# Design review: a minibinder for BRI1-like protein 2

The target is a segment of the serine/threonine-protein kinase BRI1-like protein 2 from Triticinae. The site lies near the segment's N-terminus, where an exposed strand edge runs beside a leucine-rich surface of loops and a short helix.

Target sequence: MAGIDLSGNSLSQEIPGGLTTLLGLRYLNLSGNHLSGCIPEDIGNLVLLESLDLSQNQLSGEIPPSFAALKAMSALNLSTNDLSGRIPTGSQLQTLVDPSIYSNNPGLCGFPLKDCVNSSDTDAK

Starting binder, 64 residues: MRRVSYYLDDGYIVIPEFDRDEVWEIVIEIFKKIRKEDPDADLTITVEEDEDGNMTIHIYVEEN

Here is the predicted structure of the unmutated complex.
């Protein structure tokens, strides 16, 4: 069992890309800090990750598509950030049906939240 | 860059003082070193902040 819990601190940097090289990590909690920037795009490298809590930070950008590779995930919390775009789809991710996982991210859309509205689909045309 | 010393003994290590900006580097370095030396060890790294804002990194290691 390998876990990292940095929650409830005043960390104000970005999540470093080196974090996604920590293979074997099962538990990661960075909630309740002042983290900024994007979630690392290769976070799906942490294939054994069972619990991920990034809530209550200032993370921005889209949720990386590599989240679909997180097939051991049983607990996820990305709430209360500034994330945007469509929530990735994946067989394991779609089993996490509680919309509170993604709450307080006004730019997010897609299951389990409301479907992405026409403004996004219309602009993509 | 702060060098970090730790022991794989009793499964408990405390790192007393560090700069808040060093947290990521220390955590990543320790995780990799312990996983390389004992990939089957149970490893938990936590950070706590006391009432005065002092931060402490706790490293819990249990060998298999």

The binder's first helix lies across the leucine-rich surface, while its third strand pairs with target M1, G3 and D5 through backbone hydrogen bonds. Nothing here is measured: all structures and binding outcomes are computational, predicted by a model. Each mutant is built on and compared with the reference, the leading design at that point. Swaps always refer to the binder.

## 1. Position 31

Swapping F to L at position 31 ranks far worse. In the starting binder, F31 rests against target A2, I4, L22 and L25, whereas the mutant cannot be placed reliably. A short, branched side chain probably cannot fill the ring's space.

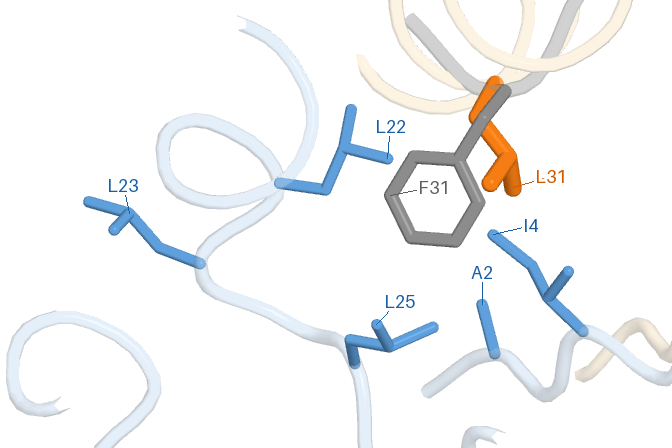
F to L at position 31 near target A2, I4, L22 and L25, with the old side chain gray, the new one orange and target residues blue. Throughout, dashed lines are the polar contacts of just the one model drawn; the text counts only contacts that most of the models share.

## 2. Positions 21, 27 and 45

Together, D to T at position 21, V to Y at position 27 and I to H at position 45 are predicted to impair binding severely. No dependable pose emerges. Binder V27 originally meets target I4, and binder I45 pairs with target G3 and D5. Crowding there is plausible, but no swap is isolated.

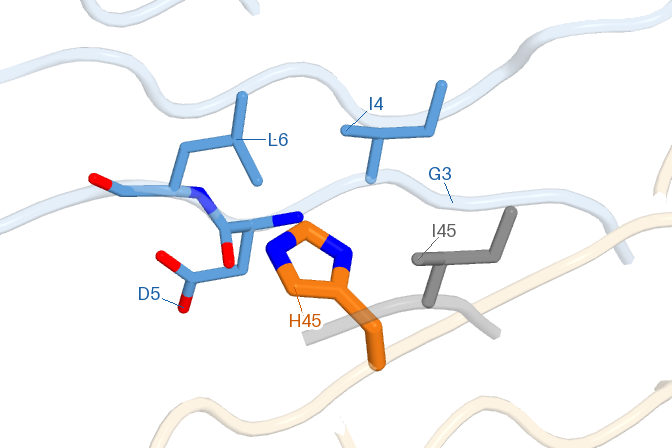
I to H at position 45, overlaid on the earlier design's pose, with target G3, I4, D5 and L6.

## 3. Position 31

With F to M at position 31, the modelled interaction gets weaker. Methionine still reaches target A2, I4 and L22 but misses L25, and binder K32 loses its hydrogen bond to target T21. A flexible chain seems only a partial substitute for the ring.

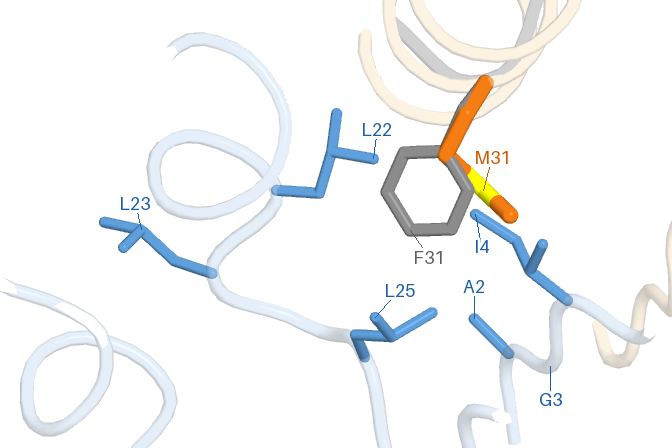
F to M at position 31, with target A2, I4, L22 and L25.

## 4. Position 24

Changing W to F at position 24 is expected to enhance affinity, and this mutant becomes the reference. Like tryptophan, phenylalanine contacts target L6, Q13, P16, L19, L30 and L35. Binder R20 also gains a hydrogen bond to the backbone of target N9. The smaller, wholly nonpolar ring may sit more comfortably in this hydrophobic pocket.

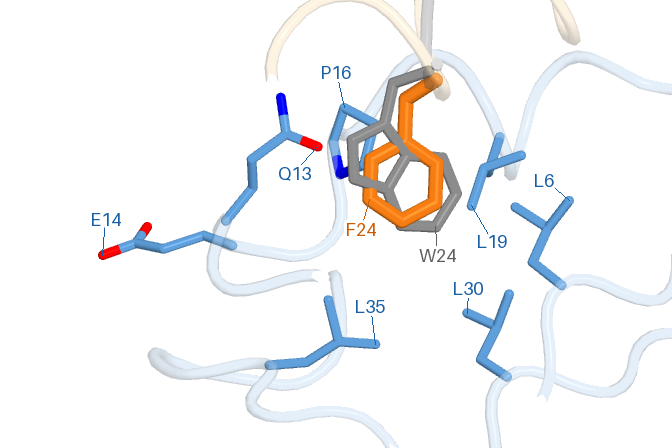
W to F at position 24 among target L6, Q13, P16, L19, L30 and L35.

## 5. Position 31

On the new reference, F to L at position 31 ranks far worse. Leucine keeps target I4 and L22 but loses A2 and L25, suggesting that it cannot span the patch. A new contact between binder D42 and target M1 does not compensate.

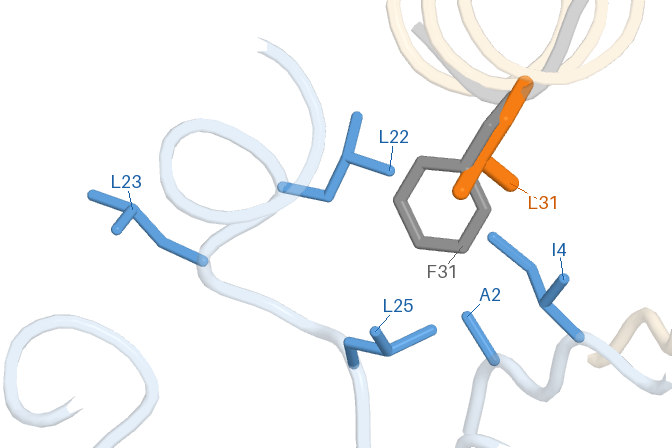
F to L at position 31, with target A2, I4, L22 and L25.

## 6. Positions 44 and 49

Combining T to M at position 44 with E to P at position 49 is predicted to improve binding, and both swaps carry forward. Threonine only grazes target G3, while the longer methionine lies against G3 and Y27. Proline stays peripheral, near target G8 and N9, though it may stiffen the strand's end. Binder R20 trades contacts with target S10 and L11 for a backbone hydrogen bond with Q13. Neither swap can be credited alone.

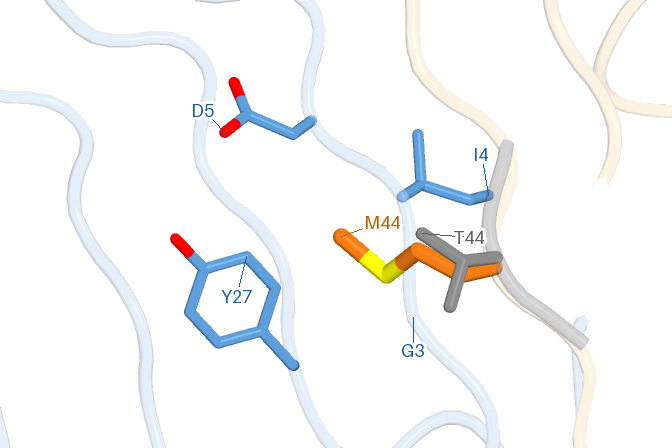
T to M at position 44, with target G3, I4, D5 and Y27.

## 7. Positions 21, 31 and 47

The mutant with D to E at position 21, F to Y at position 31 and V to A at position 47 ranks about level, so the reference stands. Tyrosine keeps the ring's contacts and adds hydrogen bonds to the backbone of target L23 and L25. Glutamate makes a backbone hydrogen bond with target Q13, while alanine preserves strand pairing but loses target L6. Gains and losses may cancel.

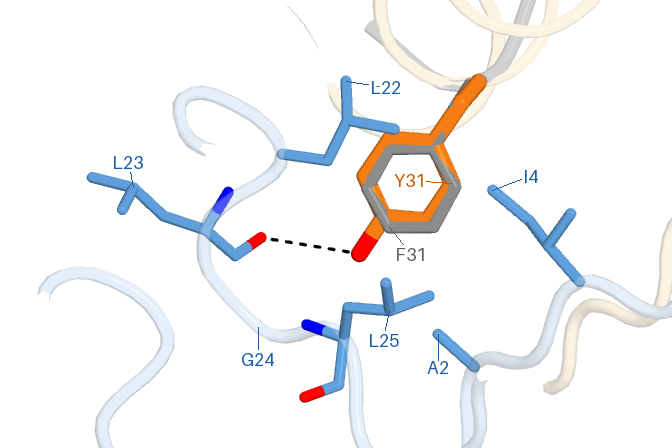
F to Y at position 31, with target A2, I4, L22, L23 and L25.

## 8. Positions 55 and 62

Swapping M to R at position 55 and E to I at position 62 is expected to reduce affinity sharply. Methionine's contacts with target N9 and L11 give way to a hydrogen bond with the N9 backbone, and binder R20 loses its bonds to target N9 and Q13. Isoleucine merely brushes target M1. Replacing nonpolar cover with a charge is the likelier cause, though unproven.

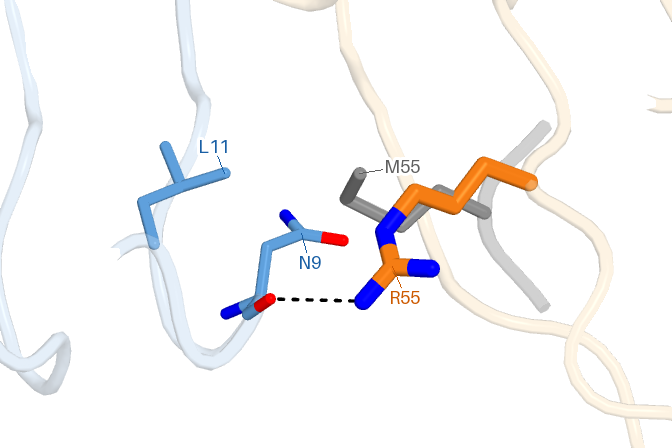
M to R at position 55, with target N9 and L11.

## 9. Position 43

The modelled interaction gets much weaker with L to K at position 43. Backbone pairing with target M1 and G3 survives, but the contact with A2 disappears, and binder M55 loses target L11. This position apparently needs a nonpolar side chain as well as its backbone bonds.

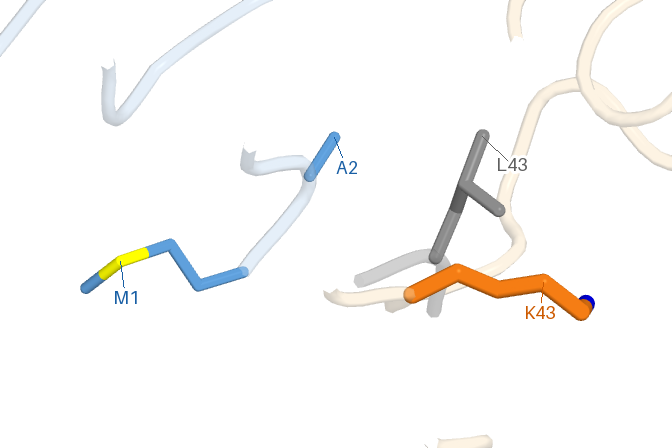
L to K at position 43, with target M1 and A2.

## 10. Positions 23 and 31

Pairing V to F at position 23 with F to Y at position 31 is expected to hurt binding. Binder F23 reaches target L6 as well as L11, and tyrosine again bonds to the backbone of target L23 and L25. However, binder R20 loses its bond to target N9, and binder M44 leaves target Y27. The added bulk at position 23 may shift the fit.

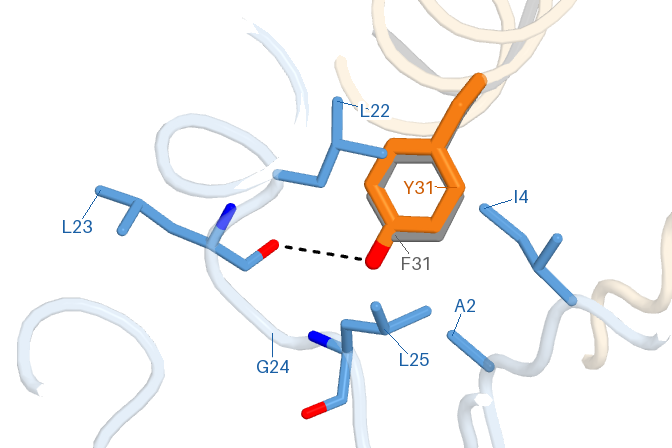
F to Y at position 31, with target A2, I4, L22, L23 and L25.

## 11. Positions 32, 44 and 49

K to N at position 32, M to Y at position 44 and P to Y at position 49 together rank worse. The short asparagine gives up lysine's hydrogen bond to target T21 and most of its contact with L22. Binder Y44 misses target Y27. Binder Y49 gains a hydrogen bond to target N9, but binder V47 loses its backbone bonds to target D5 and N9, suggesting frayed strand pairing.

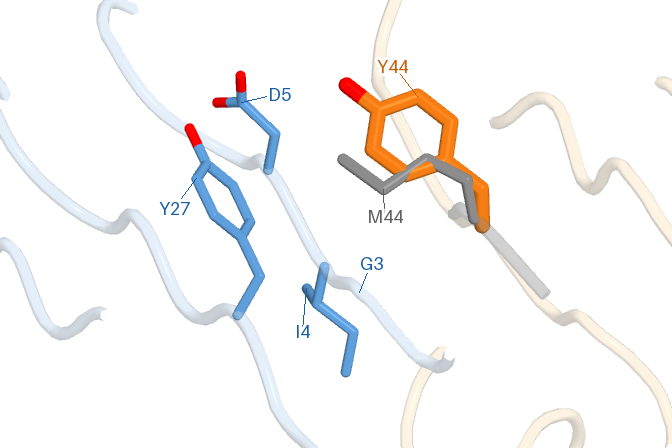
M to Y at position 44, with target G3, I4, D5 and Y27.

## 12. Positions 41, 44 and 49

Predicted affinity falls with A to S at position 41, M to W at position 44 and P to E at position 49. Tryptophan keeps target G3 and Y27 and adds M1, while serine and glutamate remain marginal. Binder R20 exchanges its bond with target Q13 for contacts with S10 and L11. The contacts do not clearly explain the decline.

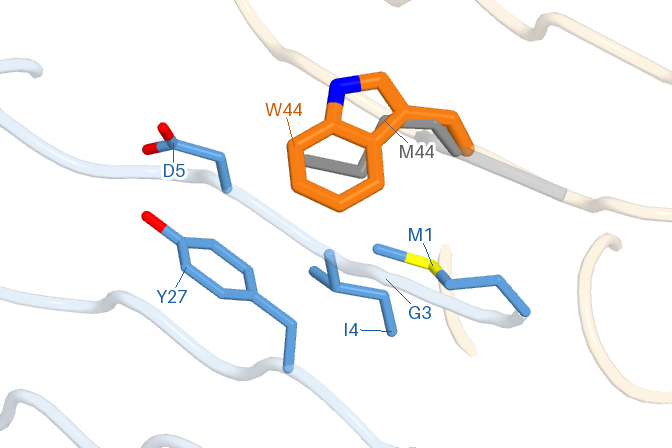
M to W at position 44, with target M1, G3 and Y27.

## 13. Positions 24, 45 and 48

A mutant carrying F to M at position 24, I to F at position 45 and E to D at position 48 is predicted to impair binding. Methionine adds a backbone hydrogen bond with target Q13 but loses L6, L11 and L19. Binder F45 retains strand pairing and meets target I4, while aspartate has no lasting contact. An underfilled pocket at position 24 is one plausible cause.

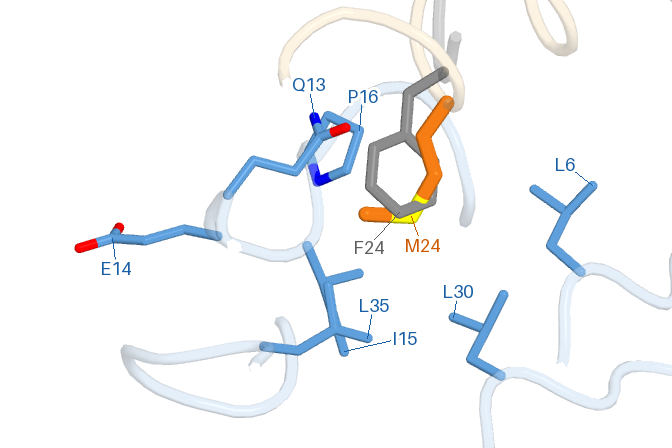
F to M at position 24, with target L6, Q13, P16, L30 and L35.

## 14. Positions 20 and 31

With R to H at position 20 and F to L at position 31, the design ranks far worse. Histidine loses arginine's hydrogen bonds to target N9 and Q13, and leucine retains only target L22. Since this leucine swap is very costly by itself, the histidine's share is unclear.

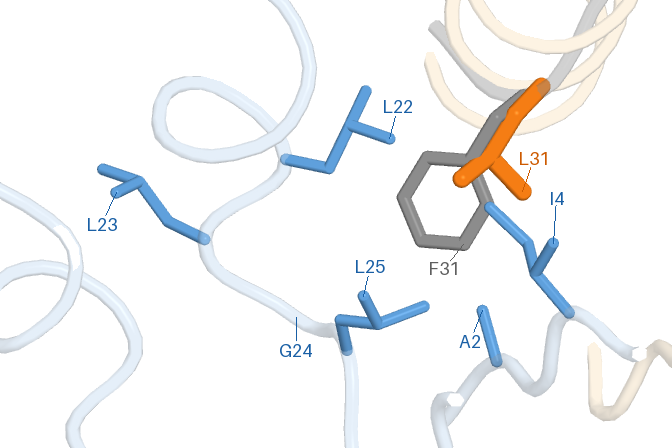
F to L at position 31, with target A2, I4, L22 and L25.

## 15. Position 24

Swapping F to V at position 24 is expected to reduce affinity. Valine touches target L6, P16 and L19 but falls short of L11, Q13, L30 and L35. Binder M55 also loses target N9 and L11. Valine appears too small for a pocket that phenylalanine fills.

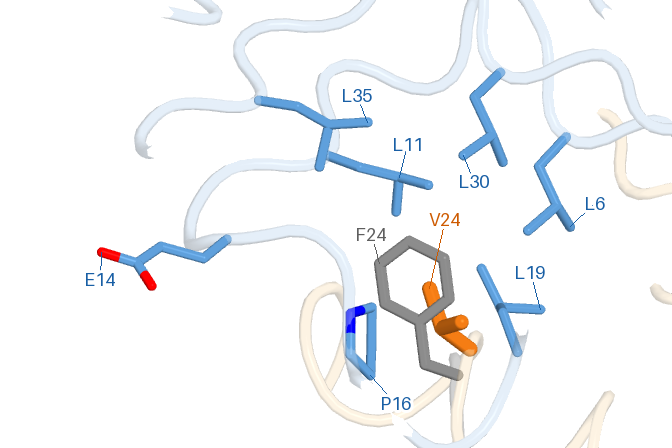
F to V at position 24, with target L6, P16, L19, L30 and L35.

## 16. Positions 21, 35 and 43

The modelled interaction weakens with D to Q at position 21, R to H at position 35 and L to A at position 43. The first two positions make only glancing contacts before and after. Alanine keeps the backbone pairing but loses target A2, as lysine does, which points tentatively to position 43.

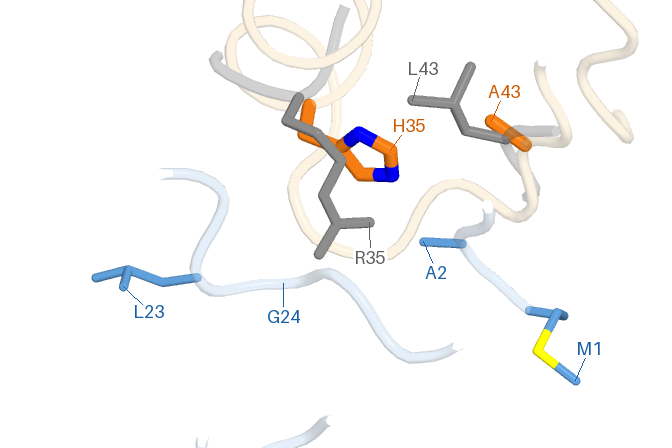
L to A at position 43 and R to H at position 35, with target M1, A2, L23 and G24.

## 17. Positions 21 and 35

D to Q at position 21 with R to K at position 35 leaves predicted binding essentially unchanged, and neither is kept. Glutamine makes a backbone hydrogen bond with target Q13, while lysine, like arginine, only skims target A2. These rim positions seem tolerant of such polar swaps.

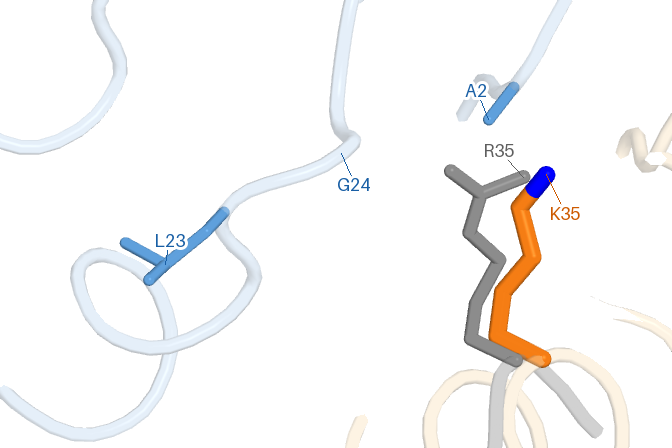
R to K at position 35, with target A2, L23 and G24.

## 18. Positions 32 and 45

Combining K to R at position 32 with I to W at position 45 ranks far worse. The mutant has no trustworthy pose, so its contacts are unknown. Tryptophan may crowd the pairing with target G3 and D5, although arginine could also disturb lysine's fit against target T21 and L22.

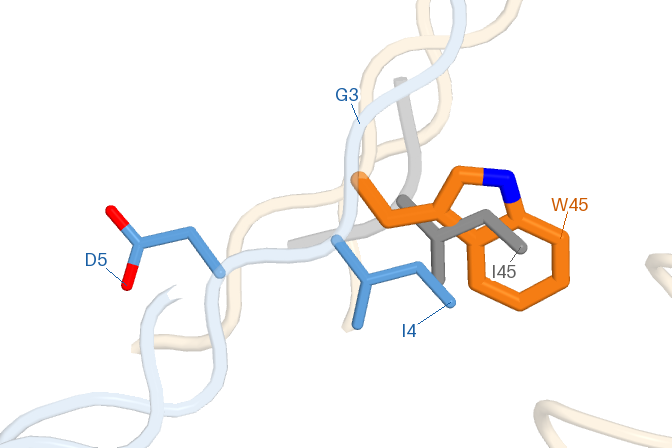
I to W at position 45, with target G3, I4 and D5.

## 19. Positions 18, 31 and 58

F to V at position 18, F to Y at position 31 and H to R at position 58 are together expected to help binding, and this mutant becomes the reference. Tyrosine covers target A2, I4, L22 and L25 and bonds to the backbone of L23 and L25. Positions 18 and 58 have no lasting target contact before or after. Earlier tyrosine mutants make the same bonds without ranking better, so the credit belongs to the combination.

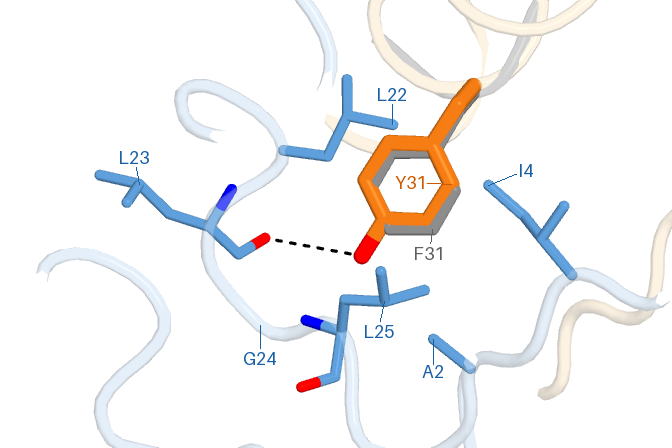
F to Y at position 31, with target A2, I4, L22, L23 and L25.

## The resulting design

Mutant 19 is the best overall, carrying the swaps from mutants 4, 6 and 19. It ranks far better than the starting binder and has a confidently predicted interface.

Final sequence: MRRVSYYLDDGYIVIPEVDRDEVFEIVIEIYKKIRKEDPDADLMITVEPDEDGNMTIRIYVEEN

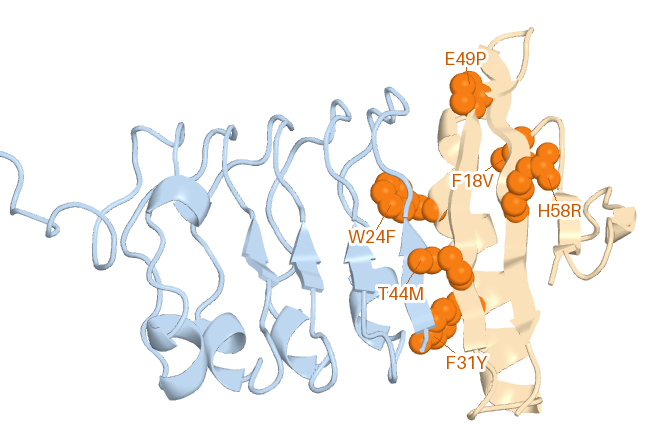
The final complex, with the target pale blue, the binder pale orange and side chains that differ from the start as orange spheres.

## What the predictions favor

The predictions favor two aromatic anchors on the binder's helix. At position 24, phenylalanine suits the pocket around target L6, P16, L19, L30 and L35 better than tryptophan or valine. Position 31 needs phenylalanine or tyrosine to span target A2, I4, L22 and L25, with tyrosine also reaching the target backbone. Methionine there is predicted to hurt, and leucine severely so.

Along the strand, the favored arrangement pairs binder L43 and I45 with target M1, G3 and D5. Nonpolar L43 meets target A2, and binder M44, favored together with P49, reaches target Y27. Binder R20, K32 and M55 are worth retaining for their contacts with target N9, T21 and N9 respectively, though none is tested alone.

Avoid lysine at position 43. Evidence from combined swaps also argues against alanine there, arginine at position 55, and rings at positions 23, 27 or 45. Above all, the predictions favor filled hydrophobic pockets and intact strand pairing, since extra hydrogen bonds alone do not reliably improve a design.